Our starting design is an antibody Fv that sits against the strands of a GNAT family N-acetyltransferase from Pseudomonadota. Every structure here is computed, and every binding outcome is inferred from those models, with nothing measured.

The target: MTASVPDPAIGEAVCAALRARVASLGLSIGDEPVWADAVLEPKTDPYSQQTSVEAFWRGQHRYGTVVFFPDGRVFAEYQVLLPHPTLPDRYVEAVQAWGFPEKLRGDVVLAEWLN

The starting design: VH: QVQLVQSGAEVKKPGASVKVSCKGSGYTFSEGALHWVRQAPGQRLEWIGEILPKKGLSKYNQKFKGRVTLTVDISASTAYMELSSLRSEDTAVYYCARRIIGEFRKSDIWGQGTLVTVSS VL: DVVMTQSPLSLPVTPGEPASISCRSSQSVESDNGMSRLNWYLQKPGQSPQLLIYGGWIPASGVPDRFSGSGSGTDFTLKISRVEAEDVGVYYCMQDLKLPRTFGQGTKVEIK

In silico complex, binder last:
């Protein structure tokens, strides 16, 4: 049995959530995830034999991924790896989008410097 | 293949300094933070600090502020942790580690560890 | 510092049986957006630690389905649905919400 391809509308909503988090930082990186560019990989867990589909993007300097869990949740992350544009003591590691597709949450993963 | 390879074991006397190296390969070394963690014999893991190679910016556990220096040589894909004023309680295995995105989800890669022994 | 407390500290198991490890933090490790900054690591004998779970529930790349994480706020659980011989080692929880990042004491899982 092959894993089902995720609904393209859900995939694009996840990517749009990631792009919105990047845009909320005032950044435009140029290789932010777009669902049409996703590379889809079916995976089978060797212990449970459960099959799932994961999506990933490989940009020039950045990576992104979306995982679709059996219970309907998603977790998506896009590595930013840049200094925060307006907070001088902050570094943006990544942006995230996660939860159920109809109620995606988002987060900006910041690192702080201890001077 | 993504790896972190650390320098070899060190034996030091109290009051000396040690500098542990951590060389990365198989990924873009300048992107993302590199962390340092230690484990004394029979004790829990203890976070020392992290460095952002591209900016040379570091954070450390306040416990080590003033004794630890984290540096990086991007051209050599190598990070360094220097710990000064060594005491016997600094005897531990020292690890470097970083998060990467693997094929599907985050993963960590860890160096093999460097045993530092501080004894009279 | 956020204190991470694991129980049990020693967990002998029979292969094929489930195992469960608890981790409690001295203060909430949830971010403002509700993501738990709670990680689980396994350190197999003679090896470096390896990430099993991040975000409280998300398996790291390559981690088998038998490992699952749950919990929120200050109380977290790692479950192994069917322990295999390769699962022996010391399991640590770690929080990365507050600096310094802090680890639990470890739970030693061993085959009886």
């Amino acid at each position: 049995m092959t894993a089902s391809v995720p609904d393209p509308a859900i995939g694009e909503a996840v990517c749009a959530a990631l792009r919105a988090r990047v845009a909320s930082l005032g950044l435009s990186i140029g290789d932010e995830p777009v669902w049409a560019d996703a590379v889809l990989e079916p995976k089978t867990d060797p212990y449970s034999q459960q099959t799932s589909v994961e999506a990933f993007w490989r940009g020039q300097h950045r990576y992104g991924t979306v995982v679709f869990f059996p219970d309907g949740r998603v977790f998506a992350e896009y590595q930013v790896l840049l200094p925060h544009p307006t907070l001088p003591d902050r570094y943006v590691e990544a942006v995230q989008a996660w939860g159920f597709p109809e109620k995606l949450r988002g987060d900006v993963v910041l690192a702080e410097w201890l001077n | 293949q993504v790896q972190l390879v650390q320098s070899g074991a060190e034996v030091k006397k109290p009051g000396a300094s040690v500098k542990v190296s951590c060389k990365g390969s198989g990924y873009t070394f300048s992107e993302g933070a590199l962390h340092w963690v230690r484990q004394a014999p029979g004790q829990r893991l203890e976070w020392i600090g992290e460095i952002l190679p591209k900016k040379g910016l570091s954070k450390y556990n306040q416990k080590f502020k003033g004794r630890v220096t984290l540096t990086v040589d991007i051209s050599a894909s190598t990070a360094y942790m220097e710990l000064s004023s060594l005491r016997s309680e600094d005897t531990a295995v020292y690890y470097c580690a970083r998060r990467i995105i693997g094929e599907f989800r985050k993963s960590d890669i860890w160096g093999q560890g460097t045993l530092v022994t501080v004894s009279s | 510092d956020v204190v991470m407390t694991q129980s049990p500290l020693s967990l002998p198991v029979t292969p094929g049986e489930p195992a469960s490890i608890s981790c409690r933090s001295s203060q909430s490790v949830e971010s403002d957006n509700g993501m738990s900054r709670l990680n689980w690591y396994l350190q197999k004998p003679g090896q470096s630690p390896q990430l099993l779970i991040y975000g409280g529930w998300i398996p790291a790349s390559g981690v088998p389905d038998r490992f699952s994480g749950s919990g929120s706020g200050t109380d977290f659980t790692l479950k192994i649905s069917r322990v295999e011989a390769e699962d022996v080692g010391v399991y640590y929880c770690m929080q990365d919400l507050k600096l310094p990042r802090t680890f639990g004491q470890g739970t030693k899982v061993e085959i009886k």

We mark the antibody's heavy and light chains with H: and L:, and leave target residues unprefixed. Numbering runs sequentially along each chain, without an antibody numbering scheme.

In CDR-H3, H:Glu103, H:Arg105 and H:Lys106 form salt bridges with the target's Lys43, Glu54 and Glu77, respectively. CDR-H2 lays H:Leu52 and H:Leu57 against Trp113. On the light side, L:Met35, L:Tyr54 and CDR-L2 cover an aromatic patch of Phe69, Phe75 and Trp98, while L:Asn33 hydrogen-bonds to Asp107. This design is our first running best.

## Mutant 1

We begin with L:Gly34Arg + L:Pro59Met, a predicted loss. L:Gly34 only grazes Trp98 and Arg105, and L:Pro59 rests on Phe69. The mutant cannot be placed reliably, so its contacts are unknown. An arginine near the target's Arg105 may be repelled, and removing proline may loosen CDR-L2.

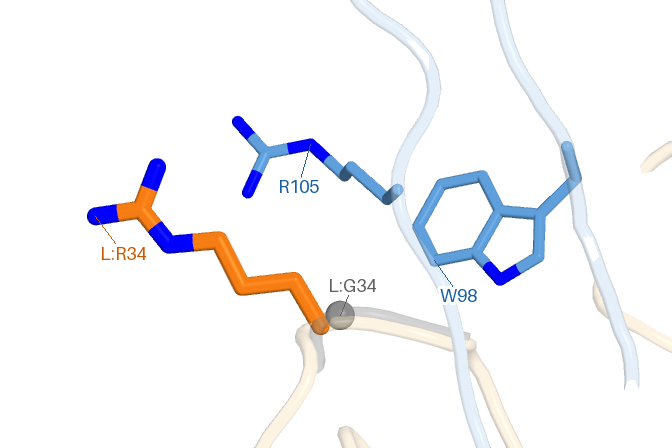
L:Gly34Arg beside Trp98 and Arg105, with the old side chain gray, the new one orange and target residues blue, as in every close-up. The close-ups each come from a single predicted structure, whose polar contacts are dashed; the text goes by what most predictions agree on, which may be fewer bonds.

## Mutant 2

H:Lys106Ile + L:Trp57Phe scores below the starting design. Isoleucine cannot reproduce the lysine's salt bridge to Glu77, and phenylalanine offers Phe69 and Arg73 a smaller ring than tryptophan does. Either could matter, but no dependable pose emerges to tell us.

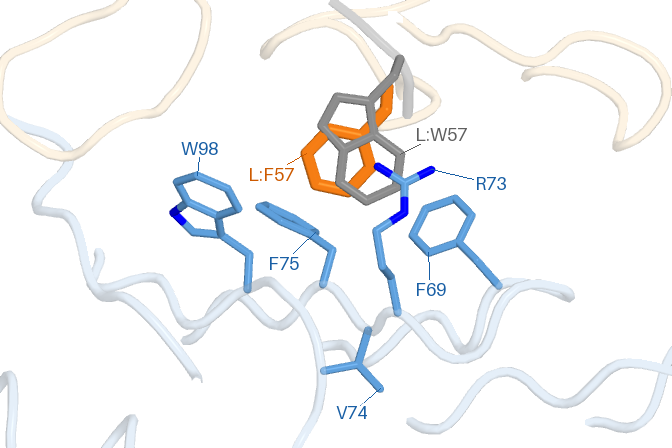
L:Trp57Phe with Phe69, Arg73, Phe75 and Trp98.

## Mutant 3

H:Lys55Leu + L:Ile58Pro is predicted to be tolerated, with no clear change. The leucine finds Tyr91, where lysine has no steady partner. The proline touches Phe69 in place of isoleucine's Phe75, and L:Asn33 stops leaning on Asp107. Gains and losses plausibly cancel, and we keep the starting design.

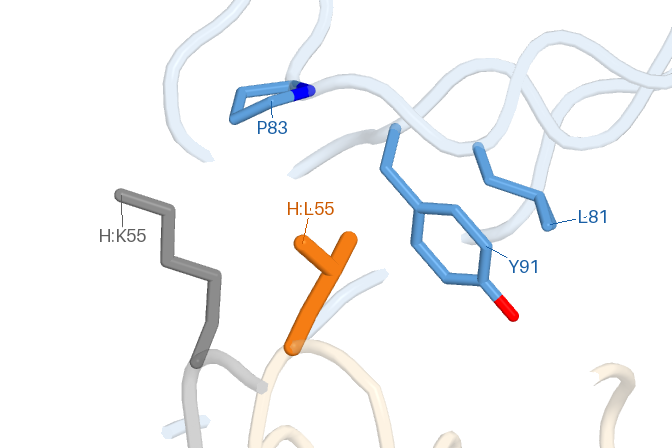
H:Lys55Leu near Leu81, Pro83 and Tyr91.

## Mutant 4

With H:Arg105Gln + L:Met35Leu, we expect a weaker binder. H:Arg105 pairs with Glu54 and lies against Val67, while L:Met35 touches Phe75 and Trp98. The new pose is uncertain, but glutamine lacks the charge for that salt bridge, and branched leucine may fit the rings less well than flexible methionine.

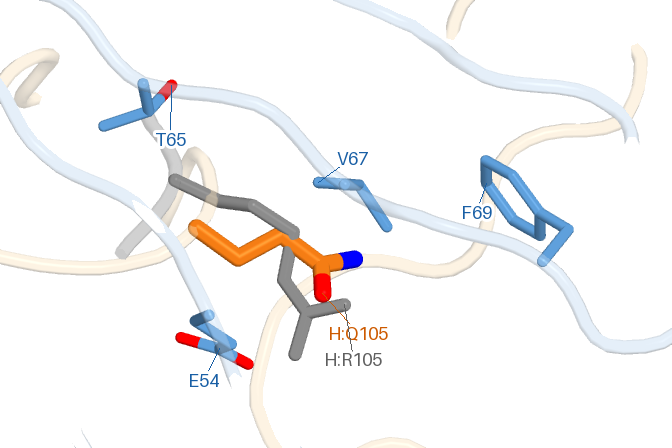
H:Arg105Gln with Glu54, Thr65, Val67 and Phe69.

## Mutant 5

L:Ser31Arg + L:Met35Asp gives a large predicted loss. Serine only brushes Asp107, so you might expect arginine to gain a salt bridge, yet no convincing complex forms in the model. A likely cost is putting aspartate's charge where methionine meets Phe75 and Trp98, though we cannot separate the two mutations.

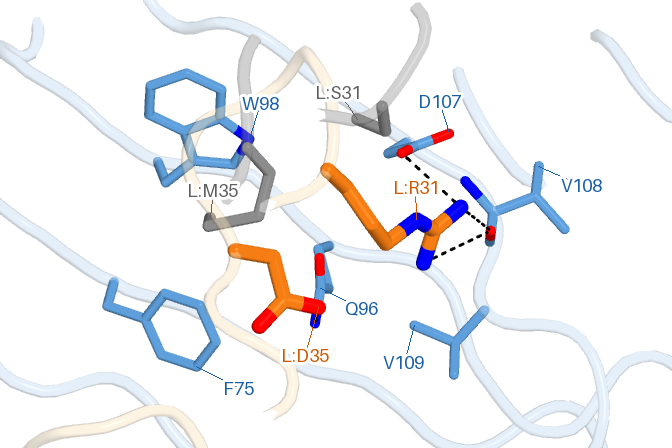
L:Ser31Arg + L:Met35Asp with Phe75, Gln96, Trp98 and Asp107.

## Mutant 6

Next, L:Trp57Tyr + L:Ile58His is predicted to be severely damaging. The original tryptophan covers Phe69 and Arg73, and the isoleucine covers Phe75. Both replacements are more polar, which may suit this largely hydrophobic patch poorly. Without a trustworthy pose, that remains an inference.

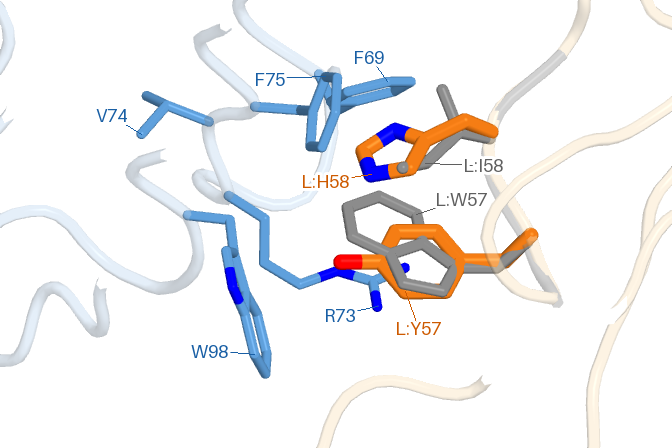
L:Trp57Tyr + L:Ile58His laid onto the earlier design's pose, beside Phe69, Arg73 and Phe75.

## Mutant 7

L:Ser31Thr + L:Asn33Glu is a predicted gain. Where serine hardly reaches Asp107, threonine both hydrogen-bonds to it and rests against it, perhaps because the added methyl group helps orient the hydroxyl. Glutamate gives up asparagine's hydrogen bonds to Arg105 and Asp107, and lies along Gly106 and Asp107. The pose also shifts, and neither mutation can take sole credit. We carry both forward in the new running best.

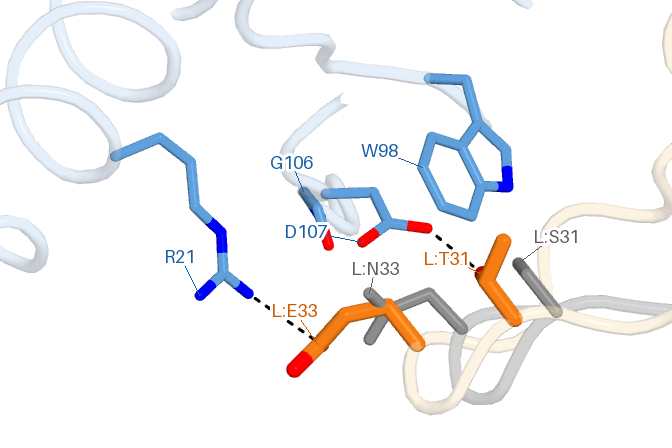
L:Ser31Thr + L:Asn33Glu with Arg21, Trp98, Gly106 and Asp107.

## Mutant 8

H:Ser58Leu + L:Gly34Met scores below this new running best. Serine skims Trp113 and Leu114, and leucine skims just Leu114. Methionine, like glycine, only grazes Trp98, adding a faint touch on Arg105. Elsewhere, H:Phe104 picks up Lys43. The extra bulk finds no firm partner, but the contacts do not explain the loss.

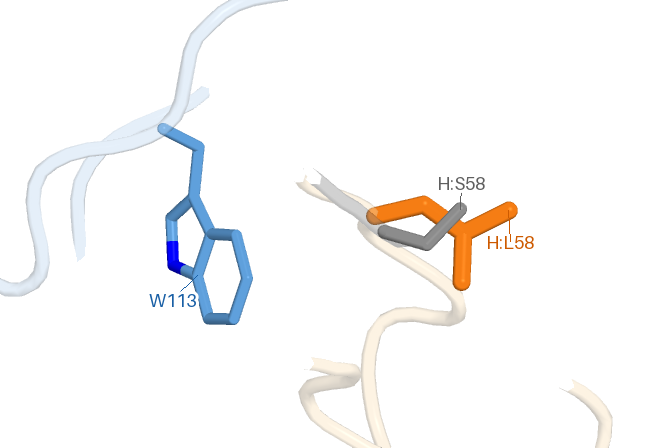
H:Ser58Leu near Trp113, with the old binder laid onto the new pose.

## Mutant 9

H:Ala33Leu + L:Gly56Asp is expected to be a weaker binder. Neither original residue has a steady target contact. Leucine now reaches Glu93, while aspartate finds nothing. H:Phe104 gains Glu41 and Lys43, but L:Ile58 leaves Phe69 and L:Leu99 leaves Leu114. Enlarging these small residues may disturb hydrophobic contacts elsewhere.

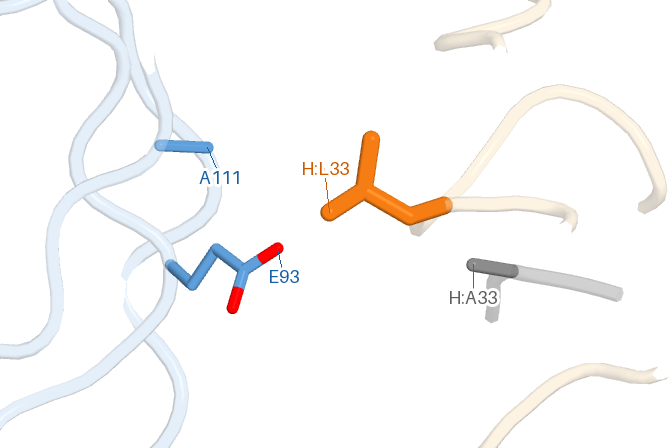
H:Ala33Leu beside Glu93 and Ala111.

## Mutant 10

For H:Ile101Lys + L:Glu33Leu, the predicted loss is large. In the running best, H:Ile101 sits against Glu77 and Gln79, and L:Glu33 against Gly106 and Asp107. Lysine near Glu77 looks attractive, yet the model settles on no reliable arrangement. Perhaps that site needs compact nonpolar bulk, or the CDR-L1 site needs a polar residue.

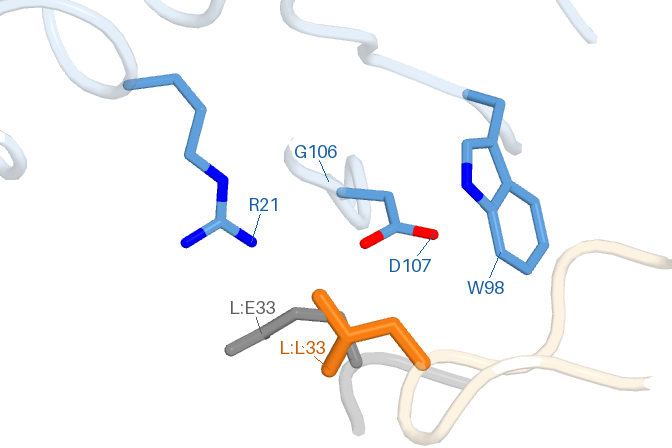
L:Glu33Leu with Arg21, Trp98, Gly106 and Asp107.

## Mutant 11

H:Lys55Arg + H:Gly102Ala is predicted to be damaging. The lysine by now rests on Tyr91, and arginine goes to Pro83 instead. Alanine loses glycine's light touch on Tyr63, Gly64 and Thr65. As the pose shifts, H:Phe104 and L:Glu33 gain contacts, but H:Lys59 lets go of Glu112 and Trp113, and L:Ile58 of Phe69. CDR-H3 may need glycine to approach the strand closely, although the arginine could equally be responsible.

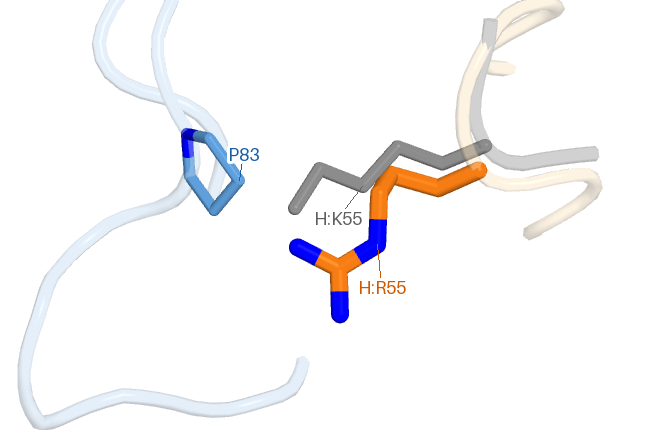
H:Lys55Arg near Pro83, with the old binder laid onto the new pose.

## Mutant 12

H:Leu52Arg + L:Leu99Phe comes out as a predicted loss. Arginine trades leucine's contact with Trp113 for a salt bridge to Glu93, and phenylalanine fails to keep hold of Leu114. H:Lys59 also leaves Trp113, forming a salt bridge with Glu112, and L:Ile58 loses Phe69. The new charge pairs apparently do not repay the lost hydrophobic contact.

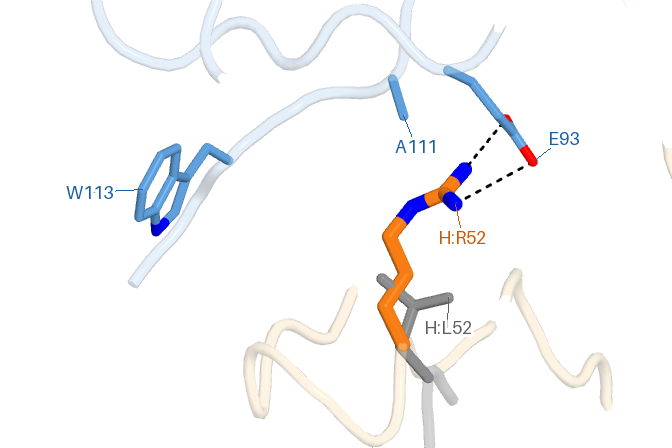
H:Leu52Arg with Glu93, Ala111 and Trp113.

## Mutant 13

H:Leu52Tyr + L:Glu33Asp scores far below the running best. Tyrosine may be too bulky for leucine's place against Trp113, and the shorter aspartate may hold its charge awkwardly near Asp107, where glutamate fits. The mutant's placement is too uncertain to check either idea.

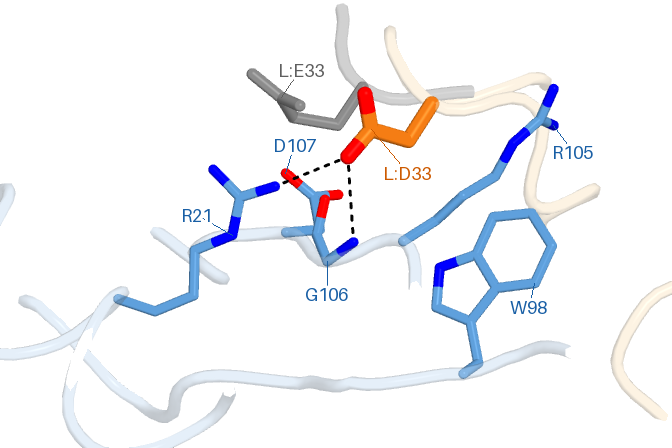
L:Glu33Asp with Arg105, Gly106 and Asp107.

## Mutant 14

H:Phe104Pro + H:Asp108Gly is predicted to be strongly advantageous. In the running best, the phenylalanine only brushes Phe56, whereas proline settles against Phe75 and Glu77. Neither H:Asp108 nor its replacement makes a steady target contact.

Around them, H:Gly102 gains a backbone-to-backbone hydrogen bond with Thr65, H:Ile101 reaches Leu81 and H:Leu57 reaches Tyr91, although H:Lys59 releases Glu112. Proline restricts a backbone and glycine frees it, so together they may reshape CDR-H3 to match the strands. Both join the running best.

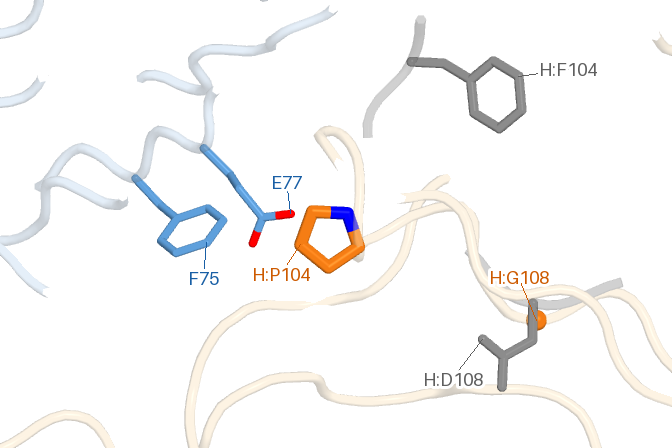
H:Phe104Pro + H:Asp108Gly with Phe75 and Glu77, the old binder laid onto the new pose.

## Mutant 15

We expect a much weaker binder from H:Glu50Ile + H:Arg99Met. The glutamate lies against Trp113, while isoleucine merely skims Glu112. Methionine loses arginine's salt bridge to Glu93 and finds no substitute. The pose shifts, and although L:Leu99 gains Glu112, H:Leu57 leaves Tyr91 and Trp113, and H:Ile101 loses its backbone hydrogen bond to Gln79. One or both original residues probably help position the heavy chain.

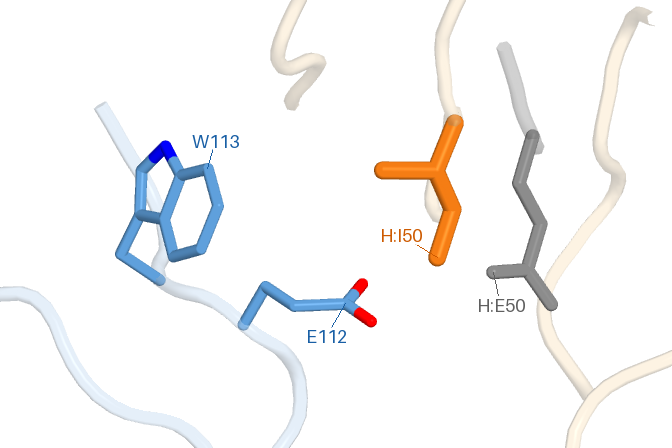
H:Glu50Ile beside Glu112 and Trp113.

## Mutant 16

H:Ile101Leu + L:Met35Val brings a large predicted loss. Leucine keeps the contacts with Gln79 and Glu93 but misses Leu81. Valine keeps Trp98 and touches Asp107, but no longer reaches Phe75. L:Glu33 also loses a backbone hydrogen bond to Arg105 that is present in the running best. Both swaps stay hydrophobic, which suggests that reach and branching matter here.

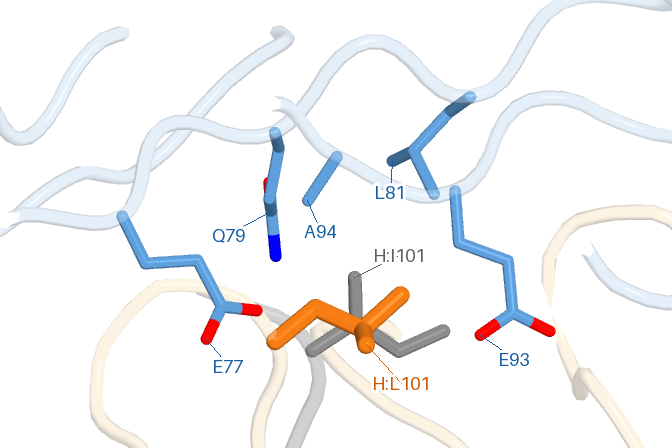
H:Ile101Leu with Glu77, Gln79, Leu81 and Glu93.

## What this target wants

The best design overall is mutant 14, carrying L:Ser31Thr + L:Asn33Glu + H:Phe104Pro + H:Asp108Gly. Its interface is confidently modelled, and it is expected to be a far stronger binder than the starting design.

Its sequence: VH: QVQLVQSGAEVKKPGASVKVSCKGSGYTFSEGALHWVRQAPGQRLEWIGEILPKKGLSKYNQKFKGRVTLTVDISASTAYMELSSLRSEDTAVYYCARRIIGEPRKSGIWGQGTLVTVSS VL: DVVMTQSPLSLPVTPGEPASISCRSSQSVETDEGMSRLNWYLQKPGQSPQLLIYGGWIPASGVPDRFSGSGSGTDFTLKISRVEAEDVGVYYCMQDLKLPRTFGQGTKVEIK

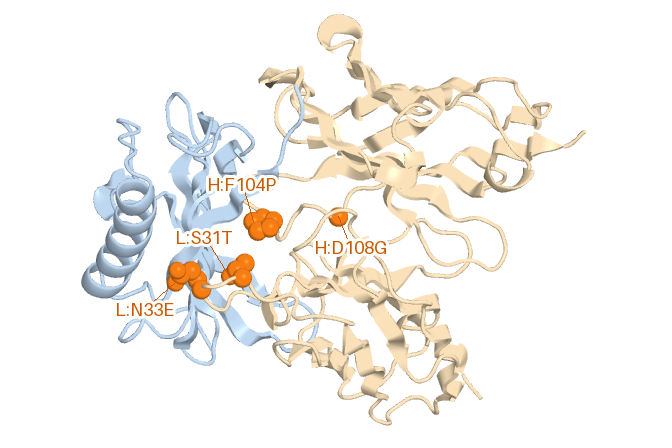
The whole final complex, with the target pale blue, the binder pale orange and side chains that differ from the start as orange spheres.

The predictions favor hydrophobic cover on both sides of the interface. L:Met35, L:Trp57 and their neighbors cover Phe69, Phe75 and Trp98, apparently helped by a long flexible side chain and a broad ring. H:Leu52 and H:Leu57, with H:Glu50 and H:Lys59, lie against Trp113.

They also favor a CDR-H3 that fits closely to the strands, with branched H:Ile101, small H:Gly102 and rigid H:Pro104, accompanied by H:Gly108. The target's acids take polar partners: H:Arg99 for Glu93, H:Arg105 for Glu54, and L:Thr31 and L:Arg37 for Asp107, with L:Glu33 alongside.

Because every mutant pairs two mutations, each single-site preference is an inference. With that caution, the predictions favor leaving those arginines charged, and avoiding shorter or more polar residues on the aromatic patch, extra bulk at small loop positions, and salt bridges bought at the cost of contact with Trp113.